Designing a nanobody against a Halobacteriales Hsp20/alpha crystallin protein

The target is an Hsp20/alpha crystallin family protein from unclassified Halobacteriales, possibly just one domain of it.

Target sequence: MTDGGAEAVDVHEYDDEIRVVADVPGTSRDRIDVRCDGRAVAIRADRDGPPFVARVDLPAYVDDGSGELQFNNGVLEVTFDRDTDPANIGFH

The site centres on a target loop running from D63 to G67, flanked by strand residues that include V34, R35, C36, E68, F80 and D81. It offers acidic side chains, exposed backbone and a hydrophobic patch. The binder is a nanobody that meets it with its loops CDR1, CDR2 and CDR3.

Starting design: EVQLVESGGGLVQPGGSLRLSCAASGFQLSLQNMAWFRQAPGKEREGVSGIKGSRGITYYADSVKGRFTISSDNAKNTVYLQMNSLRPEDTAVYYCARVRLRRGSFLDPAAADYWGKGTLVTVSS

The two are predicted to dock like this:
């Protein structure tokens, strides 16, 4: 069941990536907007009826420019690389 | 399917300006590290400028710093490279690329996992 006021989102932590999984029935990939700031993910999807809206804090920092999004049979999966490299901070 | 399509190349005189565009499809630009690379005849492909994810943090090679500006329009899923004060040594095919930082640093060609076809920029009087 979803938590009160927010849609349920599962977060899976692996050695080299973090995977965010949400059930988002009644929409299509082109109507889904995912944003990441390196420590949190926000998902918004337009659909018939109320929009899907969710935000989840991640258990580790990620590279917010490494997002891979898949949407199949109403299931949204987004993966990000874990950000353990200081080079993300200072590359110029 | 991921596609990157560059446009805006052409012939320009030294001191002139060009604006390159890279239209992306098959992914949300706001979730990606993107970069411009260039390859002059007889030379290896080199990094020019990069832009990071939703935060829009930018990076530049020393040779273009102060002259080139990278930007993005996430609503149009397009990355731009504004090139000012062009010099003959800027002559090259310019490529848009998607970069994975676990594969290499931001301006390292080995870090790119998808490439556009390129657009030719010629700076000549």
């Amino acid at each position: 069941m979803t938590d009160g006021g927010a849609e349920a989102v599962d977060v899976h932590e692996y050695d080299d990536e973090i995977r965010v999984v949400a059930d988002v029935p009644g929409t299509s990939r082109d109507r889904i907007d995912v944003r990441c700031d390196g420590r949190a993910v926000a998902i918004r999807a337009d659909r018939d009826g109320p929009p899907f809206v969710a935000r989840v804090d991640l258990p580790a920092y990620v590279d917010d420019g490494s997002g891979e999004l898949q949407f199949n049979n109403g299931v949204l999966e987004v993966t990000f690389d874990r950000d353990t490299d200081p080079a993300n901070i200072g590359f110029h | 399917e991921v596609q990157l399509v560059e446009s805006g190349g052409g012939l320009v005189q030294p001191g002139g300006s060009l604006r390159l565009s890279c239209a992306a499809s098959g992914f949300q630009l706001s979730l990606q590290n993107m970069a411009w690379f260039r390859q002059a005849p007889g030379k290896e492909r080199e990094g020019v400028s990069g832009i990071k994810g939703s935060r829009g943090i930018t990076y530049y090679a020393d040779s273009v710093k102060g002259r080139f500006t990278i930007s993005s329009d996430n609503a149009k899923n397009t990355v731009y490279l504004q090139m000012n004060s062009l010099r003959p040594e800027d002559t090259a095919v310019y490529y848009c690329a998607r970069v994975r930082l676990r594969r290499g640093s931001f301006l390292d060609p080995a870090a790119a996992d998808y490439w556009g076809k390129g657009t030719l920029v010629t700076v000549s009087s």

Residues are numbered sequentially along each chain, not by an antibody scheme. All structures here are computed, and whether a change helps or hinders binding is a prediction that no measurement has confirmed. Each round makes its substitutions in the best design so far, called the template, and is compared with it.

What happens when G53V adds a side chain in CDR2? The predicted effect is positive. The glycine only grazes target D64 and G65, and the valine makes no lasting contact, but the neighbouring binder S54 gains a hydrogen bond to target D64. Valine allows fewer backbone shapes than glycine, so it may help by settling the loop. G53V enters the template.

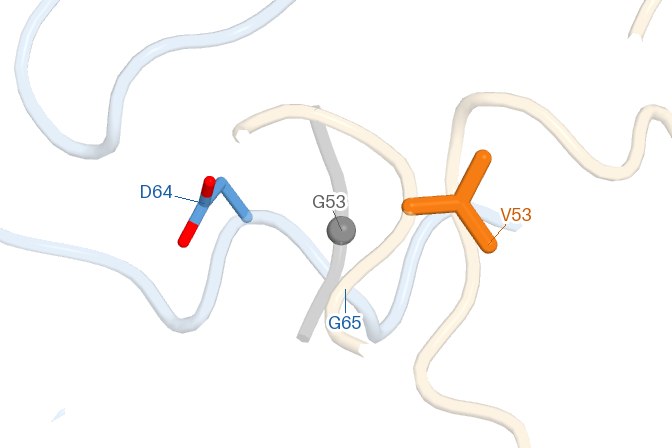
G53V near target D64 and G65, with the old side chain gray, the new one orange and target residues blue, as in all the close-ups. The close-ups each come from a single predicted structure, whose polar contacts are dashed; the text follows the consensus of the predictions, so the two can differ.

How does the design take Q32Y in CDR1 together with R102Q in CDR3? The predicted effect is strongly negative. In the template, binder Q32 hydrogen-bonds to the backbone of target G67, while binder R102 rests against target D81 and forms a salt bridge with it. The variant cannot be placed reliably on the target. Added bulk or lost charge could be responsible, and this pair cannot tell us which. Neither substitution is kept.

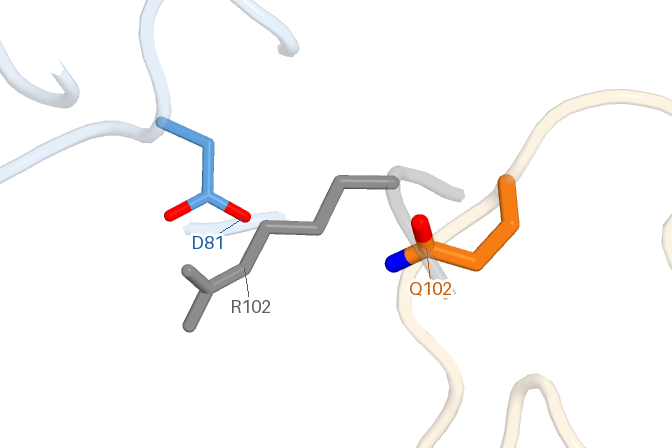
R102Q beside target D81, with the variant laid onto the template's pose.

What does N33K do in CDR1, facing the acidic loop? Its predicted effect is strongly negative. Binder N33 hydrogen-bonds to target D63 and lies against target G65, to which it is also bonded backbone to backbone. With lysine, no dependable binding arrangement emerges. A positive charge suits the neighbourhood in principle, but the long side chain probably cannot reproduce asparagine's close fit. N33 stays.

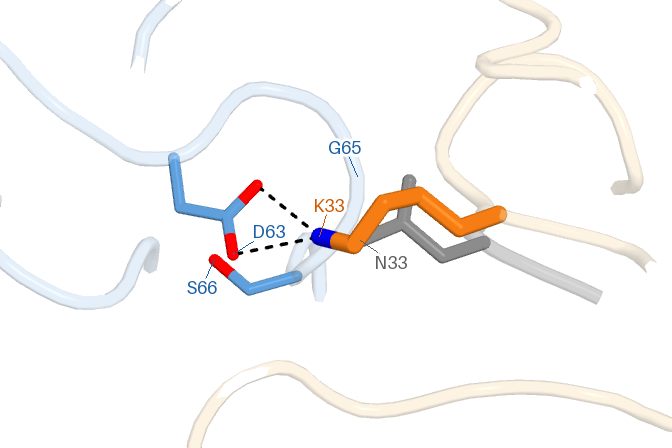
N33K with target D63, G65 and S66.

And if Q28M in CDR1 is combined with R100N in CDR3? Here the predicted effect is negative. Binder Q28 only brushes the target in this template, whereas methionine nestles against target V34 and L69. Binder R100 hydrogen-bonds to the target's G65 backbone, lies against its S66 and pairs with its E68; asparagine gives all that up and merely skims target D81.

Elsewhere, binder S30 gains a hydrogen bond to the target's V34 backbone, and binder L31 and R55 gain packing on target L69 and D64 respectively, while binder S54 loses its bond to D64. The lost arginine contacts plausibly outweigh the gains, though the substitutions are not separated here. Both are dropped.

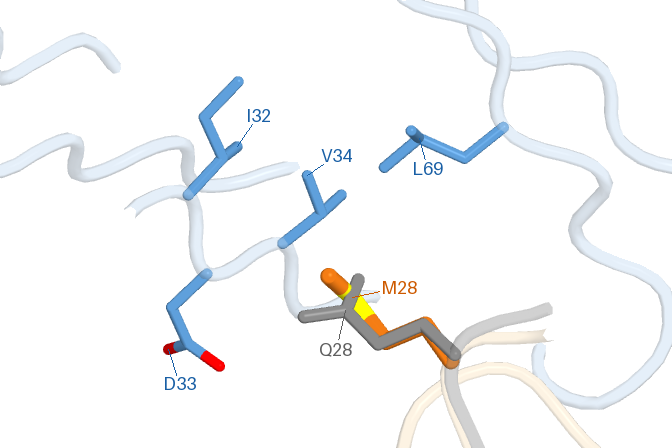
Q28M among target I32, D33, V34 and L69.

How does N33H fare in CDR1? The predicted effect is large and negative. Histidine can donate a hydrogen bond, as binder N33 does to target D63, yet the variant has no trustworthy pose. Its ring may be too bulky for a position pressed against target G65. The template is unchanged.

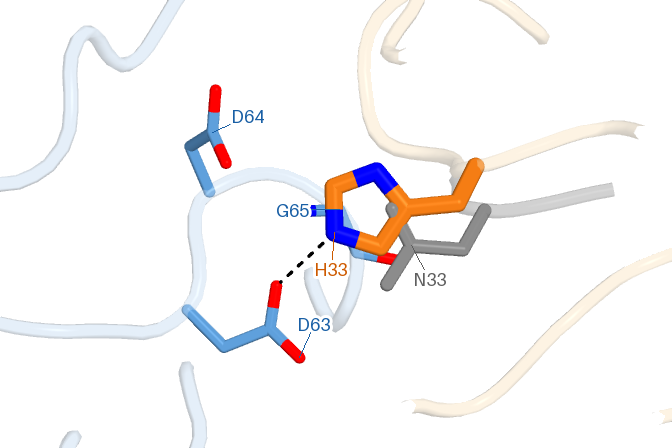
N33H next to target D63, D64 and G65.

What follows from R102I alone in CDR3? A strongly negative predicted effect. Isoleucine is short, branched and uncharged, so it cannot replace the arginine's salt bridge to target D81, and the complex is no longer modelled with confidence. Changing this position is enough to unsettle the design, which suggests that the charge pair matters. The arginine is retained.

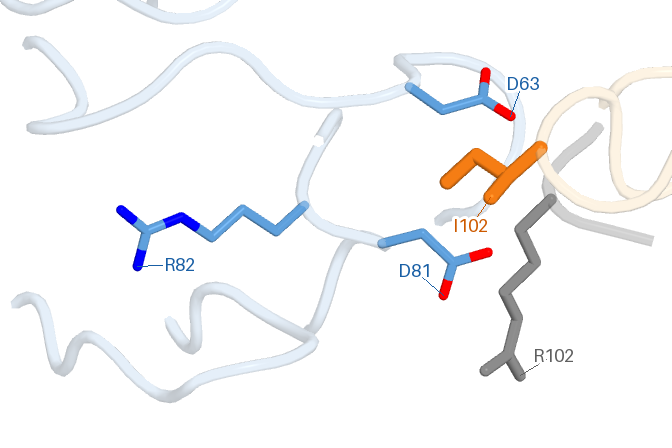
R102I near target D63, D81 and R82, with the variant laid onto the template's pose.

What about S54Q in CDR2 along with R102K in CDR3? Together, their predicted effect is positive. Binder S54 touches and hydrogen-bonds to target D64; the longer glutamine instead lies along target R35 and bonds to the backbone of target C36. Lysine at binder position 102 preserves both the packing and the salt bridge with target D81. The pair thus shifts a polar contact to the target's strand while conserving the charge, but neither substitution can claim the gain alone. Both join the template.

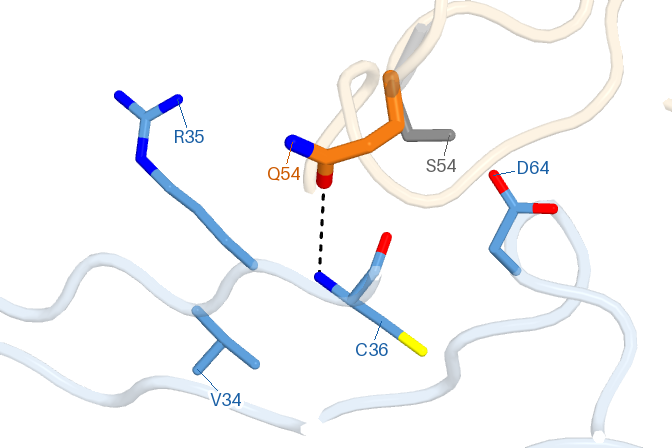
S54Q with target V34, R35, C36 and D64.

Where does L31Y take the design? The predicted effect of this CDR1 substitution is negative. Binder L31 sits against target V34, G67 and F80, and its backbone bonds to that of target S66 and G67. Tyrosine keeps the backbone bonds and touches V34 and G67, but trades F80 for target L69, and the pose shifts. Binder Q54 gains a bond to the target's V34 backbone and binder Y59 meets target I89, yet the design still falls behind. The larger ring seems to fit this patch less well, and leucine stays.

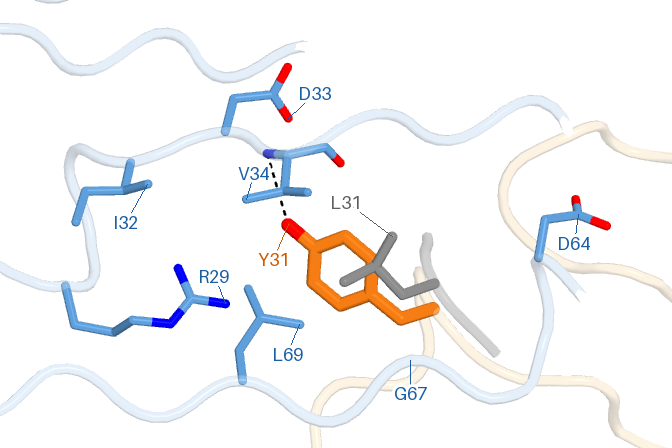
L31Y with nearby target residues, including V34, G67 and L69.

What difference does L101K make in CDR3? The predicted effect is about neutral. Binder L101 leans on target D63. The lysine variant hydrogen-bonds to D63 through its backbone, while its side chain rests on target D83 and forms salt bridges with target D83 and D85. These may bring no net gain because exposed charges are already well served by water. The template keeps leucine.

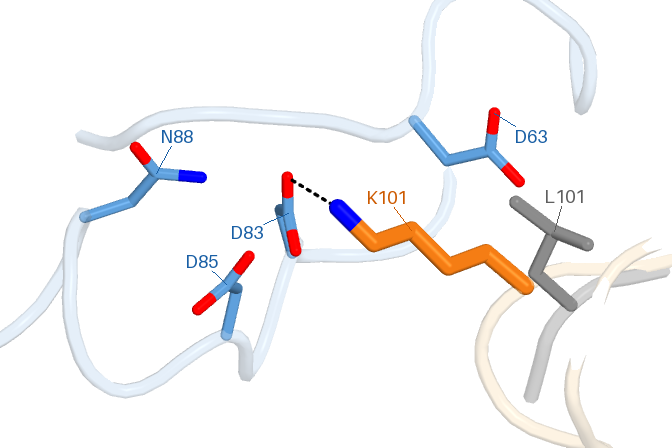
L101K with target D63, D83, D85 and N88.

How does CDR1 respond to L31P? The predicted effect is sharply negative. Binder L31 uses its side chain against target V34, G67 and F80 and its backbone to bond with target S66 and G67; with proline, no credible pose is found. Proline lacks a backbone NH and restricts the chain's shape, so it probably disrupts that pairing as well as the packing. It is not adopted.

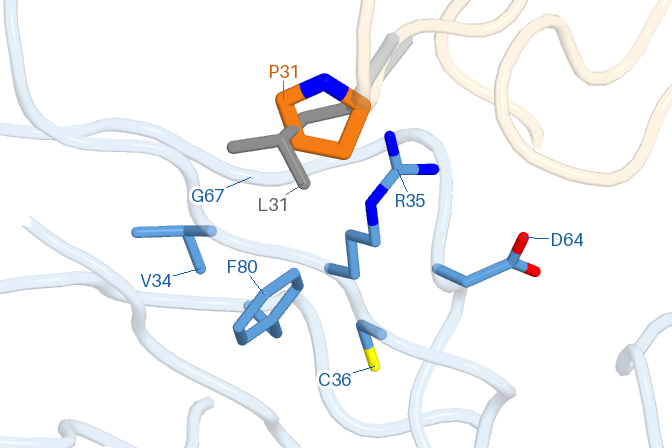
L31P with surrounding target residues, including V34, G67 and F80.

What comes of R98T in CDR3? The predicted effect is negative, by a wide margin. Binder R98 forms a salt bridge with target E68, whereas the short, neutral threonine has no steady partner. Binder R100 gains a salt bridge to target D81 but lets go of target G65 and S66, and binder Q54 loses its bond to the target's C36 backbone. R98 appears to help hold other contacts in place, and it remains.

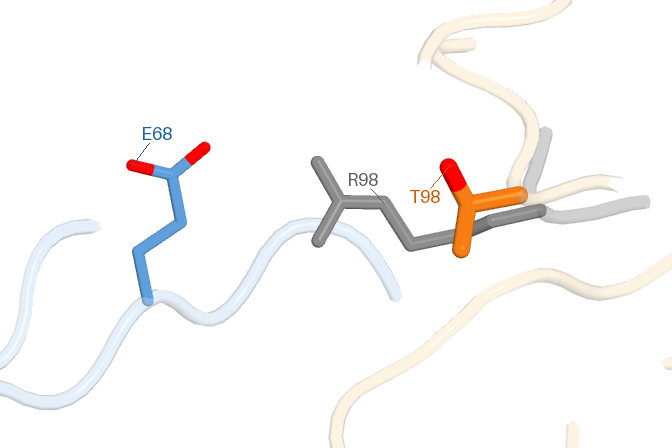
R98T opposite target E68.

Does R55H in CDR2 change the picture? Its predicted effect is roughly neutral. The arginine's salt bridge with target D64 gives way to histidine hydrogen bonds with D64 and the backbone of target C36, while binder L31 loses touch with target F80. Hydrogen bonding can apparently stand in for the charge pair here. With no clear gain, the template keeps R55.

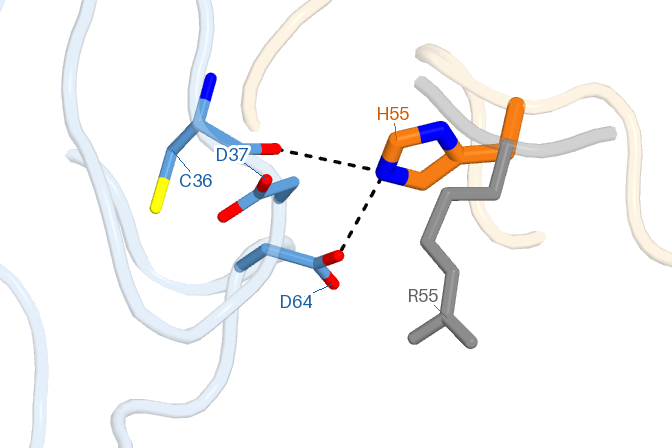
R55H with target C36, D37 and D64.

What happens with F27L in CDR1 plus K102E in CDR3? The predicted effect is strongly negative. Neither side chain at binder position 27 makes a lasting target contact. At position 102, glutamate replaces the salt bridge to target D81 with a like charge close by. Binder R100 now pairs with D81 and leaves target G65 and S66, and binder L101 comes off target D63. Repulsion is the likely cause, consistent with the other variants at 102, although F27L could contribute by altering its loop. Neither is carried forward.

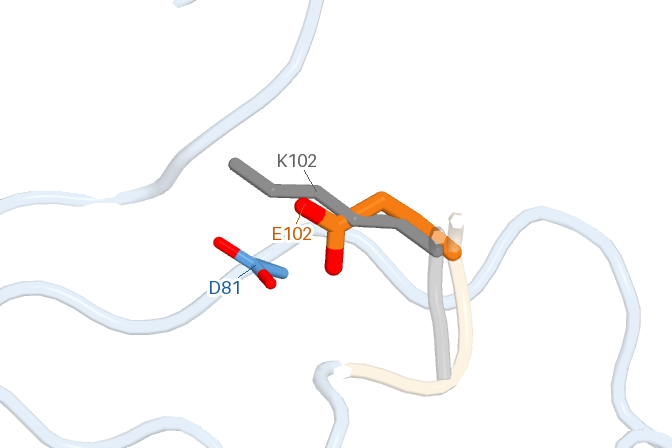
K102E beside target D81.

How does R100S play out in CDR3? Its predicted effect is large and negative. Serine holds no steady contact, so the hydrogen bond to the target's G65 backbone, the packing on its S66 and the salt bridge to its E68 all disappear. Binder L101 also loses its hold on target D63. Like the asparagine tried here earlier, serine seems to lack the necessary reach and charge. R100 stays.

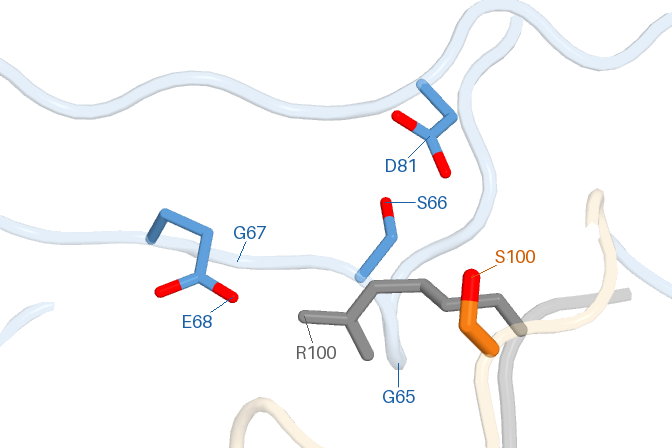
R100S with target G65, S66, G67, E68 and D81.

What does Q32E bring to CDR1? The predicted effect is strongly negative. Binder Q32 hydrogen-bonds to the backbone of target G67, while glutamate only grazes target G65 and G67. The side chains are nearly the same shape, but glutamate has no amide NH to donate and brings negative charge toward an acidic site. Either difference could explain the loss. Glutamine is kept.

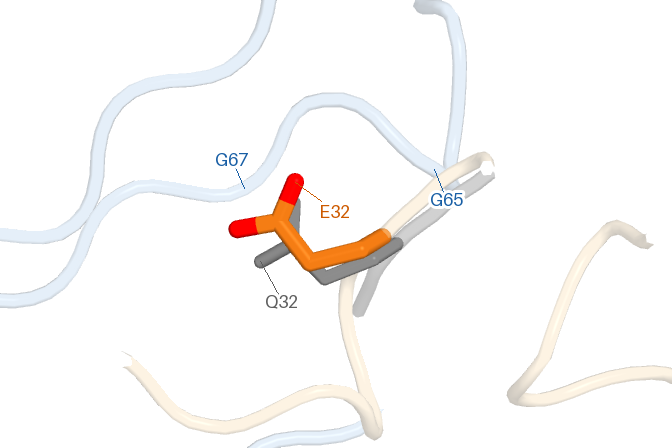
Q32E near target G65 and G67.

And what does S30D bring to the same loop? The predicted effect is positive. Binder S30 just brushes target V34, and aspartate makes no steady contact. The gains lie elsewhere: binder Q54 bonds to the target's V34 backbone, binder R100 adds a salt bridge with target D81, and the backbone of binder L101 bonds to target D63. The effect looks indirect, and the contacts do not reveal how it arises. S30D enters the template.

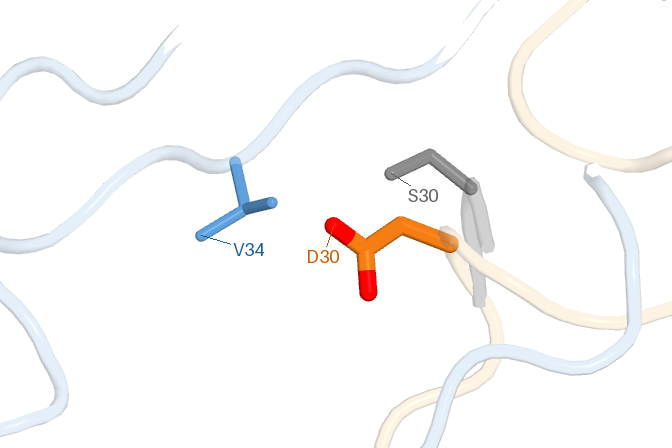
S30D near target V34.

How does L31P fare with aspartate now beside it in CDR1? The predicted effect is again strongly negative. Leucine in this template lies against target V34 and G67 and keeps its backbone bonds to target S66 and G67, while the proline variant has no reliable pose. The same backbone constraint probably applies, and L31 remains.

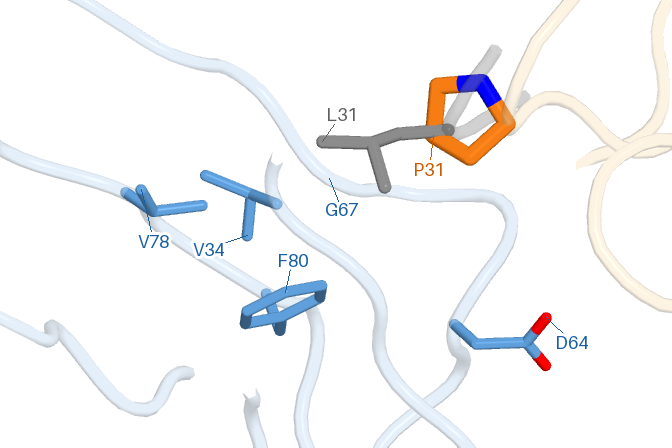
L31P with target V34, D64, G67, V78 and F80.

What is the result of L101N in CDR3? A strongly negative predicted effect. Asparagine retains the backbone hydrogen bond to target D63 but loses leucine's packing against it. Lysine, tolerated in an earlier template, packed on a different target aspartate, so this position may need enough nonpolar length to rest on the surface. The small contact change only partly explains so large a drop. Leucine is kept.

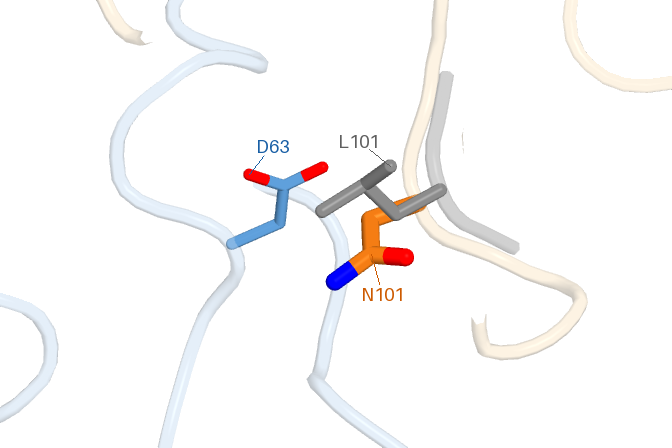
L101N beside target D63.

How does the interface take N33D in CDR1? The predicted effect is strongly negative. Binder N33 hydrogen-bonds to target D63 and fits against target G65; with aspartate, the binder cannot be positioned with confidence. Aspartate matches asparagine's size but would face D63 with a like charge and no side-chain donor. Taken with lysine and histidine, this suggests that the position needs both compactness and hydrogen-bond donation. N33 stays.

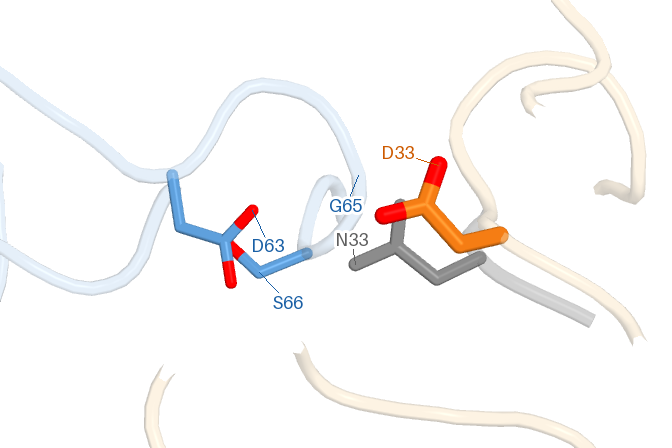
N33D with target D63, G65 and S66.

The best design overall carries S30D, G53V, S54Q and R102K. It is predicted to be far better than the start, and its interface is modelled with confidence.

Final design: EVQLVESGGGLVQPGGSLRLSCAASGFQLDLQNMAWFRQAPGKEREGVSGIKVQRGITYYADSVKGRFTISSDNAKNTVYLQMNSLRPEDTAVYYCARVRLKRGSFLDPAAADYWGKGTLVTVSS

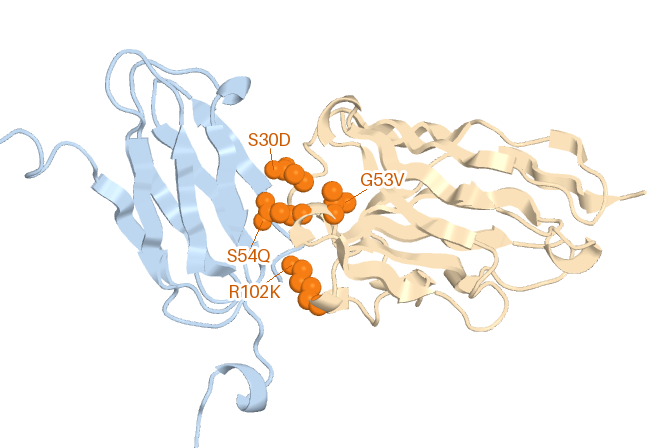
The final complex, with the target pale blue, the binder pale orange and the side chains that differ from the start shown as orange spheres.

So what does this target want from a binder? The predictions favor a close-fitting CDR1 along the target loop from D63 to G67. That means leucine at binder position 31, covering target V34 with its backbone free to pair, glutamine at 32 to bond with the target's G67 backbone, and asparagine at 33 for target D63 and G65.

In CDR3 they favor long, positive side chains: arginine at 98 and 100 for target E68, and lysine or arginine at 102 for target D81, with leucine or lysine at 101. In CDR2, binder K52 pairs with target D63 and D64, though it is never varied. Glutamine at 54, tried only alongside R102K, reaches the target strand from V34 to C36, and 55 accepts arginine or histidine. Valine at 53 and aspartate at 30 appear to help without steady contacts of their own.

The predictions argue against proline or tyrosine at binder position 31, larger side chains at 33, acidic ones at 32, 33 or 102, and short neutral ones at 98 or from 100 to 102. Extra positive charge is no general remedy, even on this acidic surface: it is expected to help where its reach and shape suit a particular partner.